# Reading a nanobody interface on an Anaerolineales response regulator

The target is a response regulator from Anaerolineales, possibly just one domain of the protein. The binder is a nanobody, numbered sequentially rather than by an antibody scheme.

Target sequence: MSLNTQSTILIVEDDPVIRGIIELNLVDEGYDVLSAEDGLEGVRAATEKQPGIILMDMRLPNITGWEATRRLKARRETSSIPIIALTAQSTSKDLRRCFDAGCDAFMTKPIQFAQLFTKIEMLLNRSANLIE

Starting nanobody: QVQLVESGGGLVQAGGSLRLSCTASGRTIDILAMAWFRQAPGKERDRVSAINVISGSTWYHDSVKGRFTISRDNAKNTVYLQMNSLKPEDTAVYYCAASSIVPAPRLENYEYWGQGTQVTVSS

The two are predicted to dock like this:
Amino acid sequence: MSLNTQSTILIVEDDPVIRGIIELNLVDEGYDVLSAEDGLEGVRAATEKQPGIILMDMRLPNITGWEATRRLKARRETSSIPIIALTAQSTSKDLRRCFDAGCDAFMTKPIQFAQLFTKIEMLLNRSANLIE
Amino acid sequence: QVQLVESGGGLVQAGGSLRLSCTASGRTIDILAMAWFRQAPGKERDRVSAINVISGSTWYHDSVKGRFTISRDNAKNTVYLQMNSLKPEDTAVYYCAASSIVPAPRLENYEYWGQGTQVTVSS
Repeated sequence: MSLNTQSTILIVEDDPVIRGIIELNLVDEGYDVLSAEDGLEGVRAATEKQPGIILMDMRLPNITGWEATRRLKARRETSSIPIIALTAQSTSKDLRRCFDAGCDAFMTKPIQFAQLFTKIEMLLNRSANLIE
Repeated sequence: QVQLVESGGGLVQAGGSLRLSCTASGRTIDILAMAWFRQAPGKERDRVSAINVISGSTWYHDSVKGRFTISRDNAKNTVYLQMNSLKPEDTAVYYCAASSIVPAPRLENYEYWGQGTQVTVSS
């Protein structure tokens, strides 16, 4: 993935209001967006669609975002996809849990979108430079 | 929104030691990696060492392995670079940097930078 400015972002978030807000902001910034409503759908969508980056809410129905992240990072075909954890709190326990599951970054809710865009671009740039 | 302040640079004879400190302040909650870079006159800024501030995992450039040690004190939001067996080629301005992503192997991955501290190793 070199020189692609239209990377696809997968949002995994069960709350339709939060999901809609994130989607609108990402689309307005120029990204292509996919959505999933739970952790299992998130894992399937990531596997099938191979997004450039995943925004993963940690608290999801069926399987948690932590477990979804662990599964994606355990498989070769999805382990290189950067994952930004969305979390309500950033206690040291939550940060450790994100990192143990394999997250590449995190954002606390409510989301500060300027900061989110910066993290997204840093992670996409990192991925592009590693693939060459 | 994050400030990094380095200290501990100075003049030292070859074979000597220095310990650099870098303290982060402001909105430090997002910082996942801290690193030391150095830039000698006429050279590019290169990453010397890095640490994941959550896991404690470290990285070292081959030119400093076995001589430099990076460590952290999370309670003080401070990382240290212990520099032993210093050589004249270690002379440079040393910069502290911080990133909100991991891993952060490249200069472009660092959002926050200190002002730099001069290390001079005389022969």

The target's site spans a helix carrying Leu95, Arg96 and Phe99, a stretch from Asp104 to Phe106, and a helix running from Gln115 to Asn129. The nanobody meets it with its three binding loops, CDR1, CDR2 and CDR3.

All structures and binding changes here are computed, not observed. Each trial changes the reference, meaning the best nanobody so far.

## Trial 1: glutamate 111 to tryptophan

Is this change predicted to be beneficial, detrimental or neutral?

Result: Detrimental. Glu111 in CDR3 rests against target Met122. Tryptophan could suit a methionine neighbor, but the variant has no reliable pose, perhaps because the ring is too bulky.

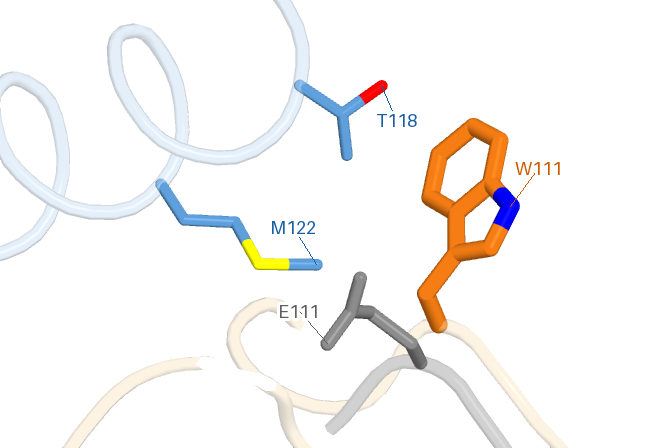
Glutamate 111 to tryptophan near target Thr118 and Met122, with the old side chain gray, the new one orange and target residues blue. Each close-up shows one of several predicted models, with close polar atoms joined by dashes; the text follows the consensus of the predictions, so the two can differ.

## Trial 2: aspartate 30 to glutamine, serine 100 to glutamine

Is the pair's predicted effect on affinity positive, negative or null?

Result: Negative. Both residues engage target Lys119, Asp30 in CDR1 through a salt bridge and Ser100 in CDR3 through a hydrogen bond. The glutamines remove a charge and add length, and the pose becomes uncertain. Either could be responsible.

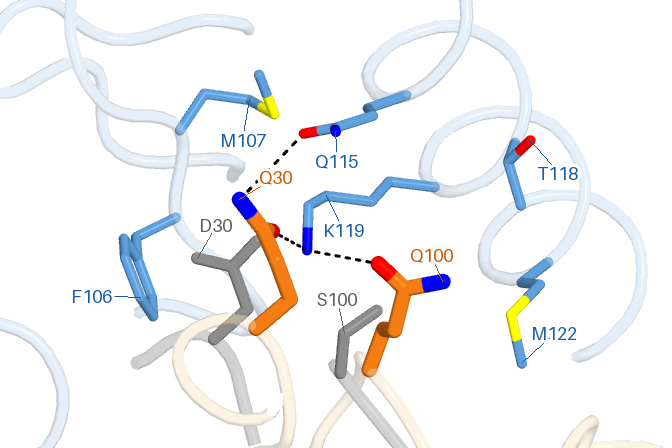
Glutamines at 30 and 100, with target Gln115, Lys119 and Met122.

## Trial 3: aspartate 30 to tryptophan, serine 100 to tyrosine

Would ordering this variant give you a better predicted binder?

Result: No, a much worse one. Large aromatics replace the same two partners of target Lys119, and no dependable pose emerges. Crowding around the lysine is a plausible cause.

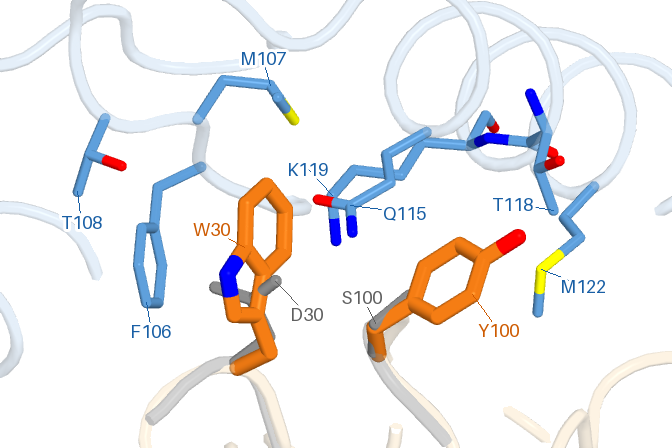
Tryptophan 30 and tyrosine 100 laid onto the earlier pose, near target Phe106 and Lys119.

## Trial 4: arginine 106 to glycine, asparagine 109 to glutamine

Is this variant predicted to improve on the reference?

Result: Yes, an improvement. In CDR3, Gly106 gives up the arginine's contact with target Asn129. Where Asn109 only grazed target Met122 and Arg126, the longer Gln109 hydrogen-bonds to target Asn125 and lies against Arg126. Extra reach may help, but the two effects cannot be separated. Both changes enter the reference.

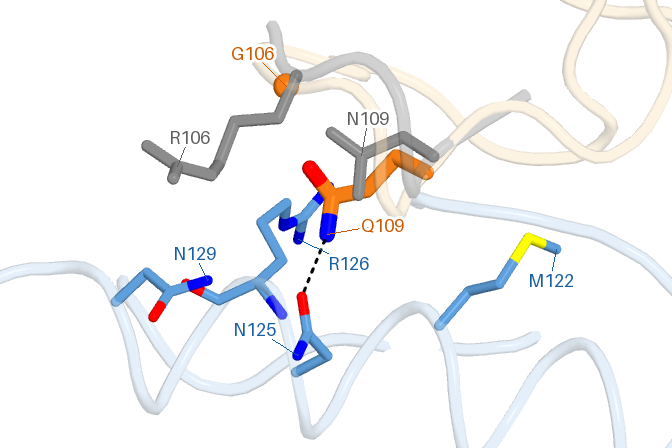
Glycine 106 and glutamine 109, with target Asn125, Arg126 and Asn129.

## Trial 5: leucine 32 to phenylalanine

Should this variant be considered a predicted downgrade?

Result: No, essentially a lateral move. Leu32 in CDR1 touches target Phe99 and Phe106. The ring keeps Phe106 but trades Phe99 for target Leu95 and Ala105, while binder Arg27 gains hydrogen bonds to target Gln112 and Gln115. Gains and losses seem to balance, and leucine stays.

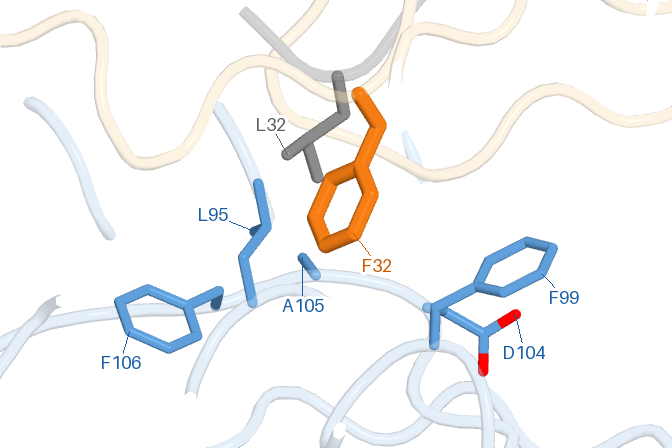
Phenylalanine 32 among target Leu95, Phe99, Ala105 and Phe106.

## Trial 6: valine 102 to proline, proline 103 to alanine

Which label fits the prediction: beneficial, detrimental or neutral?

Result: Strongly detrimental. Val102 in CDR3 contacts target Phe99 and pairs backbone to backbone with target Asp104. Both original residues also use their backbones to hydrogen-bond to target Arg126. The variant cannot be placed with confidence. Proline has no backbone NH to donate, so moving it along the loop may disrupt this network.

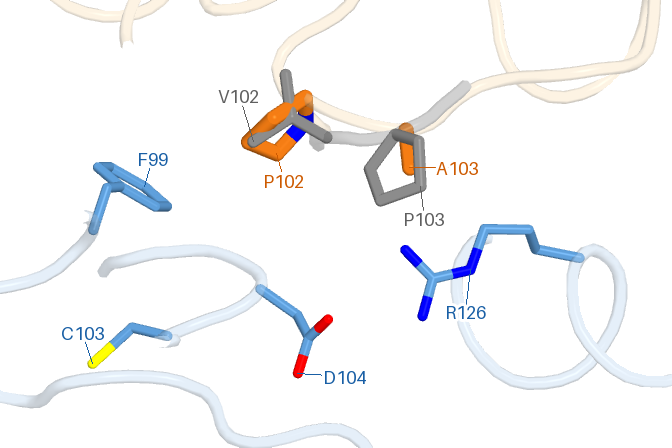
Proline 102 and alanine 103, with target Phe99, Asp104 and Arg126.

## Trial 7: isoleucine 29 to arginine, proline 103 to threonine

Is the computed effect on affinity positive, negative or null?

Result: About null. Ile29 in CDR1 only brushes target Ser90 and Phe106, whereas arginine hydrogen-bonds to Ser90. Thr103 loses proline's backbone bond and most of its packing with target Arg126, and binder Glu108 gains a bond to target Asn129. These shifts may cancel. Neither change is kept.

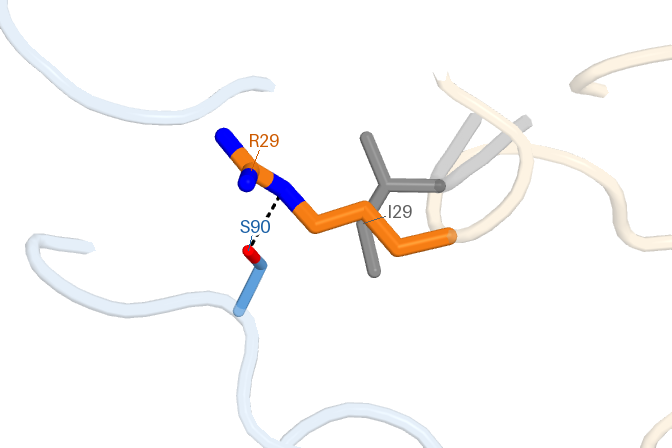
Isoleucine 29 to arginine beside target Ser90.

## Trial 8: isoleucine 54 to tyrosine

Would ordering the tyrosine variant be expected to give you a better binder?

Result: Yes, a better binder. Ile54 in CDR2 contacts target Leu95, Arg96 and Phe99, with a backbone bond to Arg96. Tyrosine drops Arg96 but reaches target Phe106, and its broad ring probably suits this aromatic patch. Binder Ser100 now bonds to target Lys119 through backbone, binder Ile101 gains contact with that lysine, and binder Gln109 bonds to target Met122's backbone. Tyr54 joins the reference.

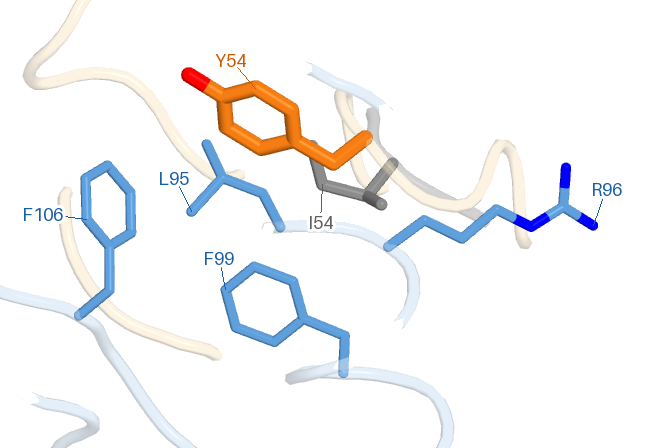
Tyrosine 54 with target Leu95, Arg96, Phe99 and Phe106.

## Trial 9: leucine 32 to phenylalanine, serine 100 to tyrosine

Does the prediction put this pair ahead of the reference?

Result: No, a large step backward. Leu32 meets target Phe99 and Phe106, and Ser100 bonds to target Lys119, but the variant has no trustworthy pose. Phe32 alone was tolerated in an earlier reference, so suspicion falls on Tyr100, without proof.

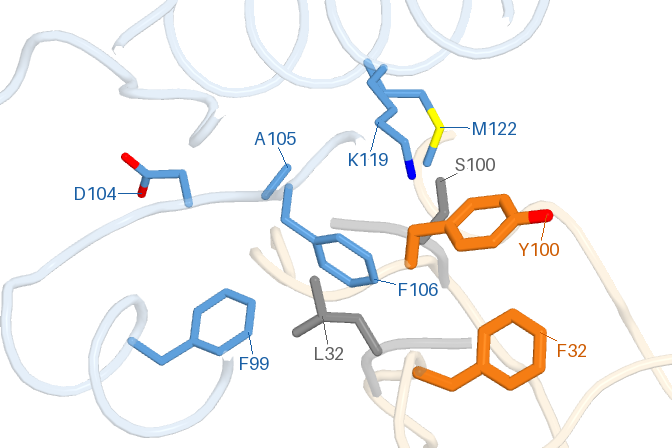
Phenylalanine 32 and tyrosine 100 laid onto the earlier pose, near target Phe99, Phe106 and Lys119.

## Trial 10: isoleucine 29 to arginine, alanine 104 to serine

Should we expect this variant to be a downgrade?

Result: Yes, a downgrade. Arg29 again turns a faint contact with target Ser90 into a hydrogen bond. In CDR3, Ala104 rests on target Arg126, which the more polar serine hardly reaches. That lost packing may matter, though the serine is not tested alone.

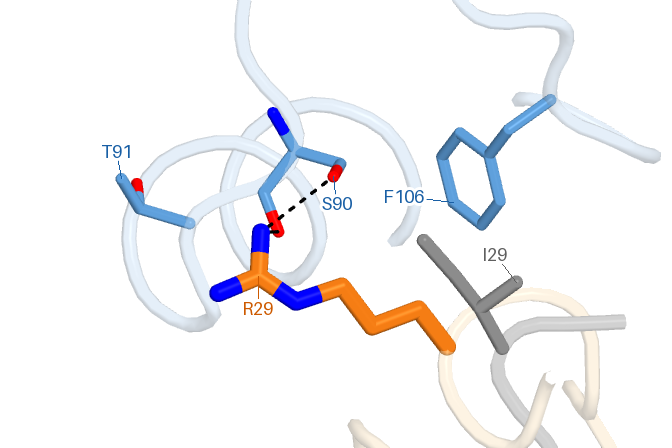
Isoleucine 29 to arginine near target Ser90, Thr91 and Phe106.

## Trial 11: isoleucine 101 to valine

Would you label the predicted effect beneficial, detrimental or neutral?

Result: Strongly detrimental. Ile101 in CDR3 sits among target Ala105, Lys119, Met122 and Leu123. Valine touches all the same residues, so the contacts alone do not explain the drop. With one carbon fewer, it may underfill this largely hydrophobic pocket.

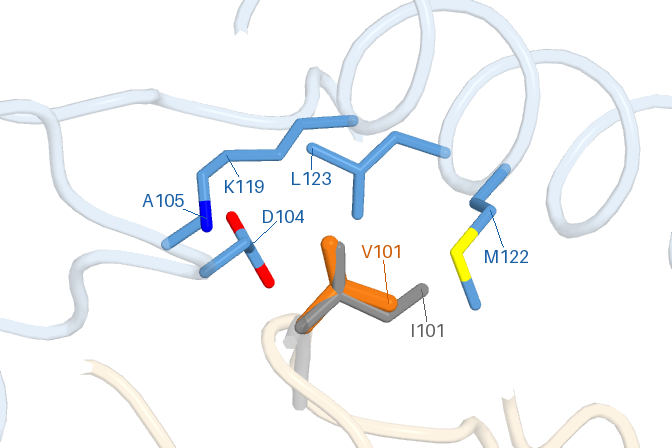
Valine 101 among target Ala105, Lys119, Met122 and Leu123.

## Trial 12: isoleucine 29 to valine

Is the modelled effect on affinity positive, negative or null?

Result: About null. Both side chains only skim target Ser90 and Phe106. The trim that is costly at position 101 seems harmless at the interface's rim. Isoleucine stays.

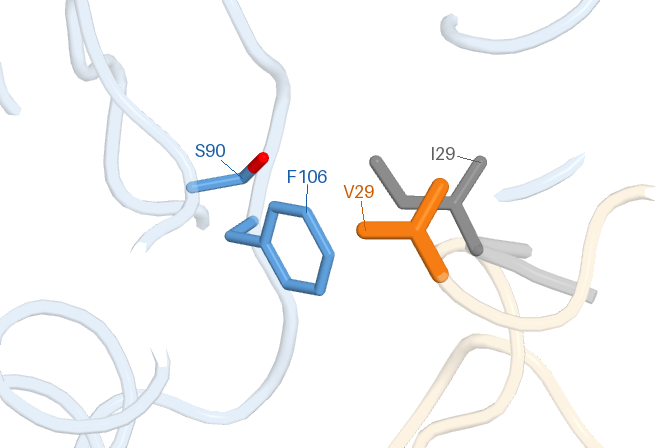
Valine 29 near target Ser90 and Phe106.

## Trial 13: arginine 27 to serine

If you ordered this variant, should you expect a better binder?

Result: No, a far worse one. Arg27 in CDR1 has only a marginal contact with target Gln115, and serine has no lasting contact. Binder Ser100 loses its backbone bond to target Lys119, although binder Asp30 gains a salt bridge there and binder Ile29 packs on target Ser90 and Leu95. The contacts do not explain so large a loss.

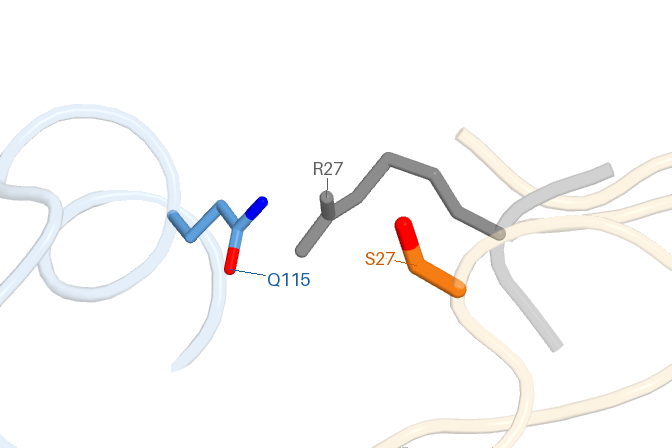
Arginine 27 to serine near target Gln115.

## Trial 14: glutamate 108 to arginine

Is this charge reversal predicted to be an improvement?

Result: No, a large step backward. Glu108 in CDR3 lightly touches target Met122, Asn125 and Asn129, while arginine lies against target Glu132 instead. Binder Ser100 and Ile101 lose contacts with target Lys119, and binder Gln109 loses its bond to Met122. The positive charge may unsettle the loop along a helix that already carries lysine and arginine.

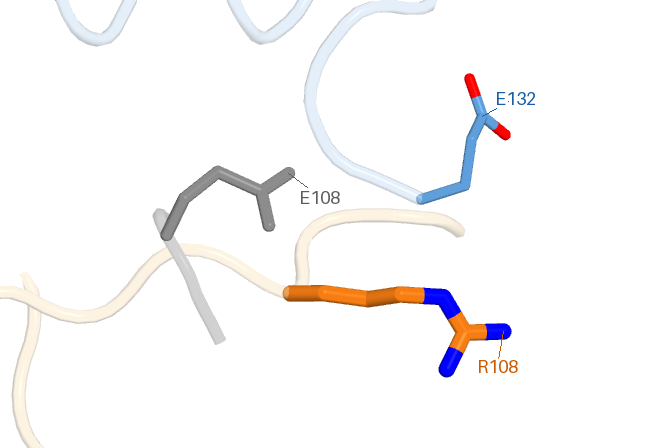
Glutamate 108 to arginine beside target Glu132, with the old binder laid onto the new pose.

## Trial 15: leucine 32 to isoleucine

Does the prediction make this variant a downgrade?

Result: No, an upgrade. Isoleucine keeps leucine's contacts with target Phe99 and Phe106 and adds target Ala105, while Asn52 in the binder's CDR2 settles against Phe99. The two side chains are isomers, so shape is the likely explanation. Ile32 enters the reference.

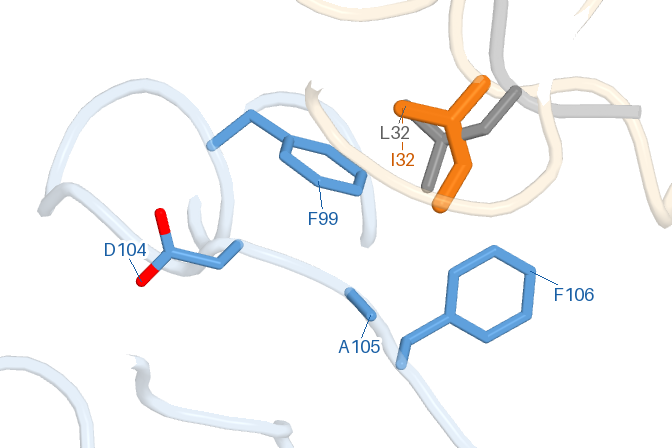
Isoleucine 32 with target Phe99, Ala105 and Phe106.

## Trial 16: leucine 107 to proline

Is the computed effect beneficial, detrimental or neutral?

Result: Neutral. Neither residue makes lasting contact with the target from this CDR3 position. Binder Asn52 loses its contact with target Phe99 at no evident cost. Leucine stays.

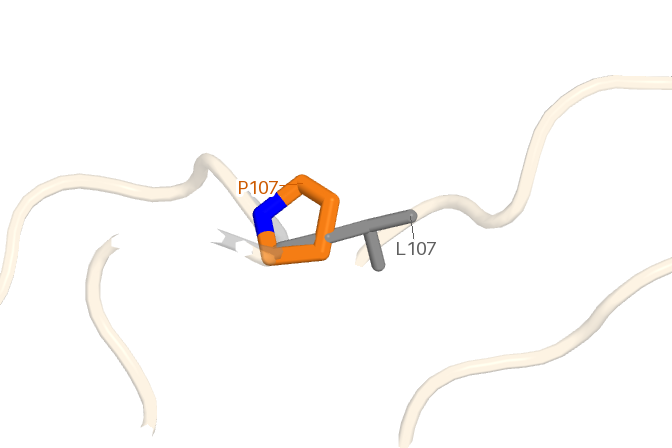
Leucine 107 to proline, with no target residue close enough to draw.

## Trial 17: tyrosine 54 to phenylalanine, serine 99 to tyrosine

Is the expected effect on affinity positive, negative or null?

Result: Strongly negative. Tyr54 covers target Leu95 and Phe99, and Ser99 in CDR3 just grazes target Met122. The variant has no convincing pose. Added bulk at 99 seems more disruptive than a lost hydroxyl at 54, but neither change is isolated.

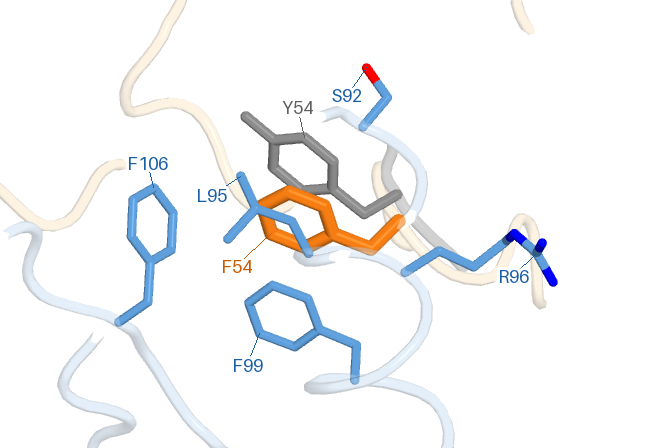
Tyrosine 54 to phenylalanine laid onto the earlier pose, near target Leu95, Phe99 and Phe106.

## Trial 18: tyrosine 54 to leucine, glutamate 111 to aspartate

Would ordering this pair give you a better predicted binder?

Result: No, a much worse one. Leu54 keeps target Phe99 and adds Phe106 and a backbone bond to Arg96, but loses Leu95. Asp111 still touches target Met122. Binder Arg27 and Asp30 gain polar contacts, while binder Ile32, Ser100 and Gln109 lose contacts with target Phe99, Lys119 and Arg126, respectively. Either smaller side chain could be shifting the fit.

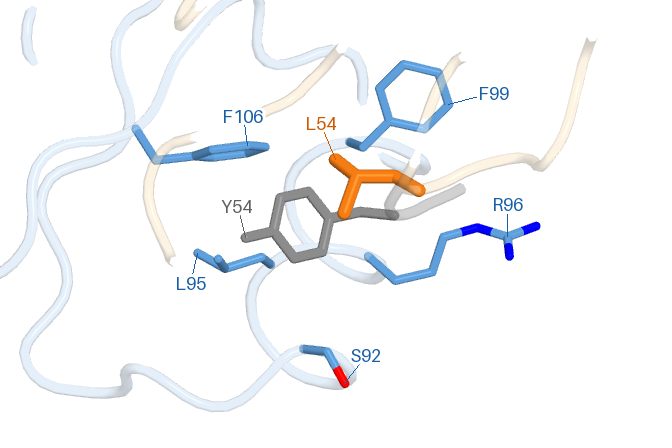
Tyrosine 54 to leucine near target Leu95, Arg96, Phe99 and Phe106.

## What this target wants from a binder

The best design comes from trial 15 and carries Ile32, Tyr54, Gly106 and Gln109. It is predicted to bind far better than the starting nanobody, with a confidently modelled interface.

Final nanobody: QVQLVESGGGLVQAGGSLRLSCTASGRTIDIIAMAWFRQAPGKERDRVSAINVYSGSTWYHDSVKGRFTISRDNAKNTVYLQMNSLKPEDTAVYYCAASSIVPAPGLEQYEYWGQGTQVTVSS

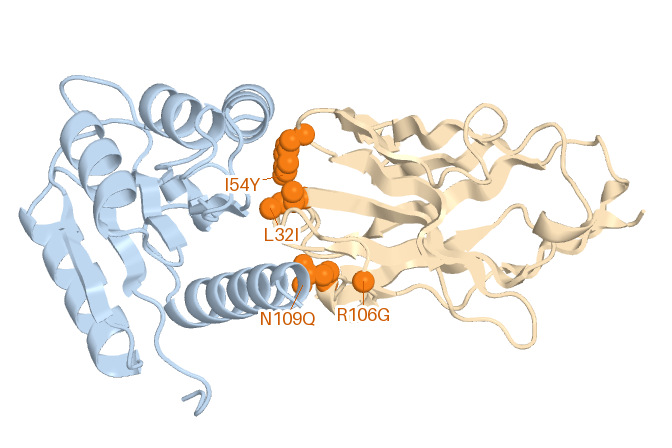
The final complex, with the target pale blue, the binder pale orange and the changed side chains as orange spheres.

The predictions favor well-fitted hydrophobic side chains at the center. Binder Ile32 and Tyr54 cover the patch around target Phe99, and Ile101 fills the pocket beside target Met122 and Leu123. They also favor keeping a small serine at binder position 100 by target Lys119, and Val102 with its backbone bonds to target Asp104 and Arg126.

Along the target's Met122 to Asn129 helix, the preferred binder has Ala104, glutamates at 108 and 111, and Gln109 together with Gly106. Binder positions 29 and 107 appear more forgiving, while Arg27 is worth keeping despite its scant contact.

The predictions argue against shrinking binder Ile101, making 108 positive or putting tryptophan at 111. With less certainty, since these changes come in pairs, they also disfavor bulk at 30, 99 or 100 and proline at 102.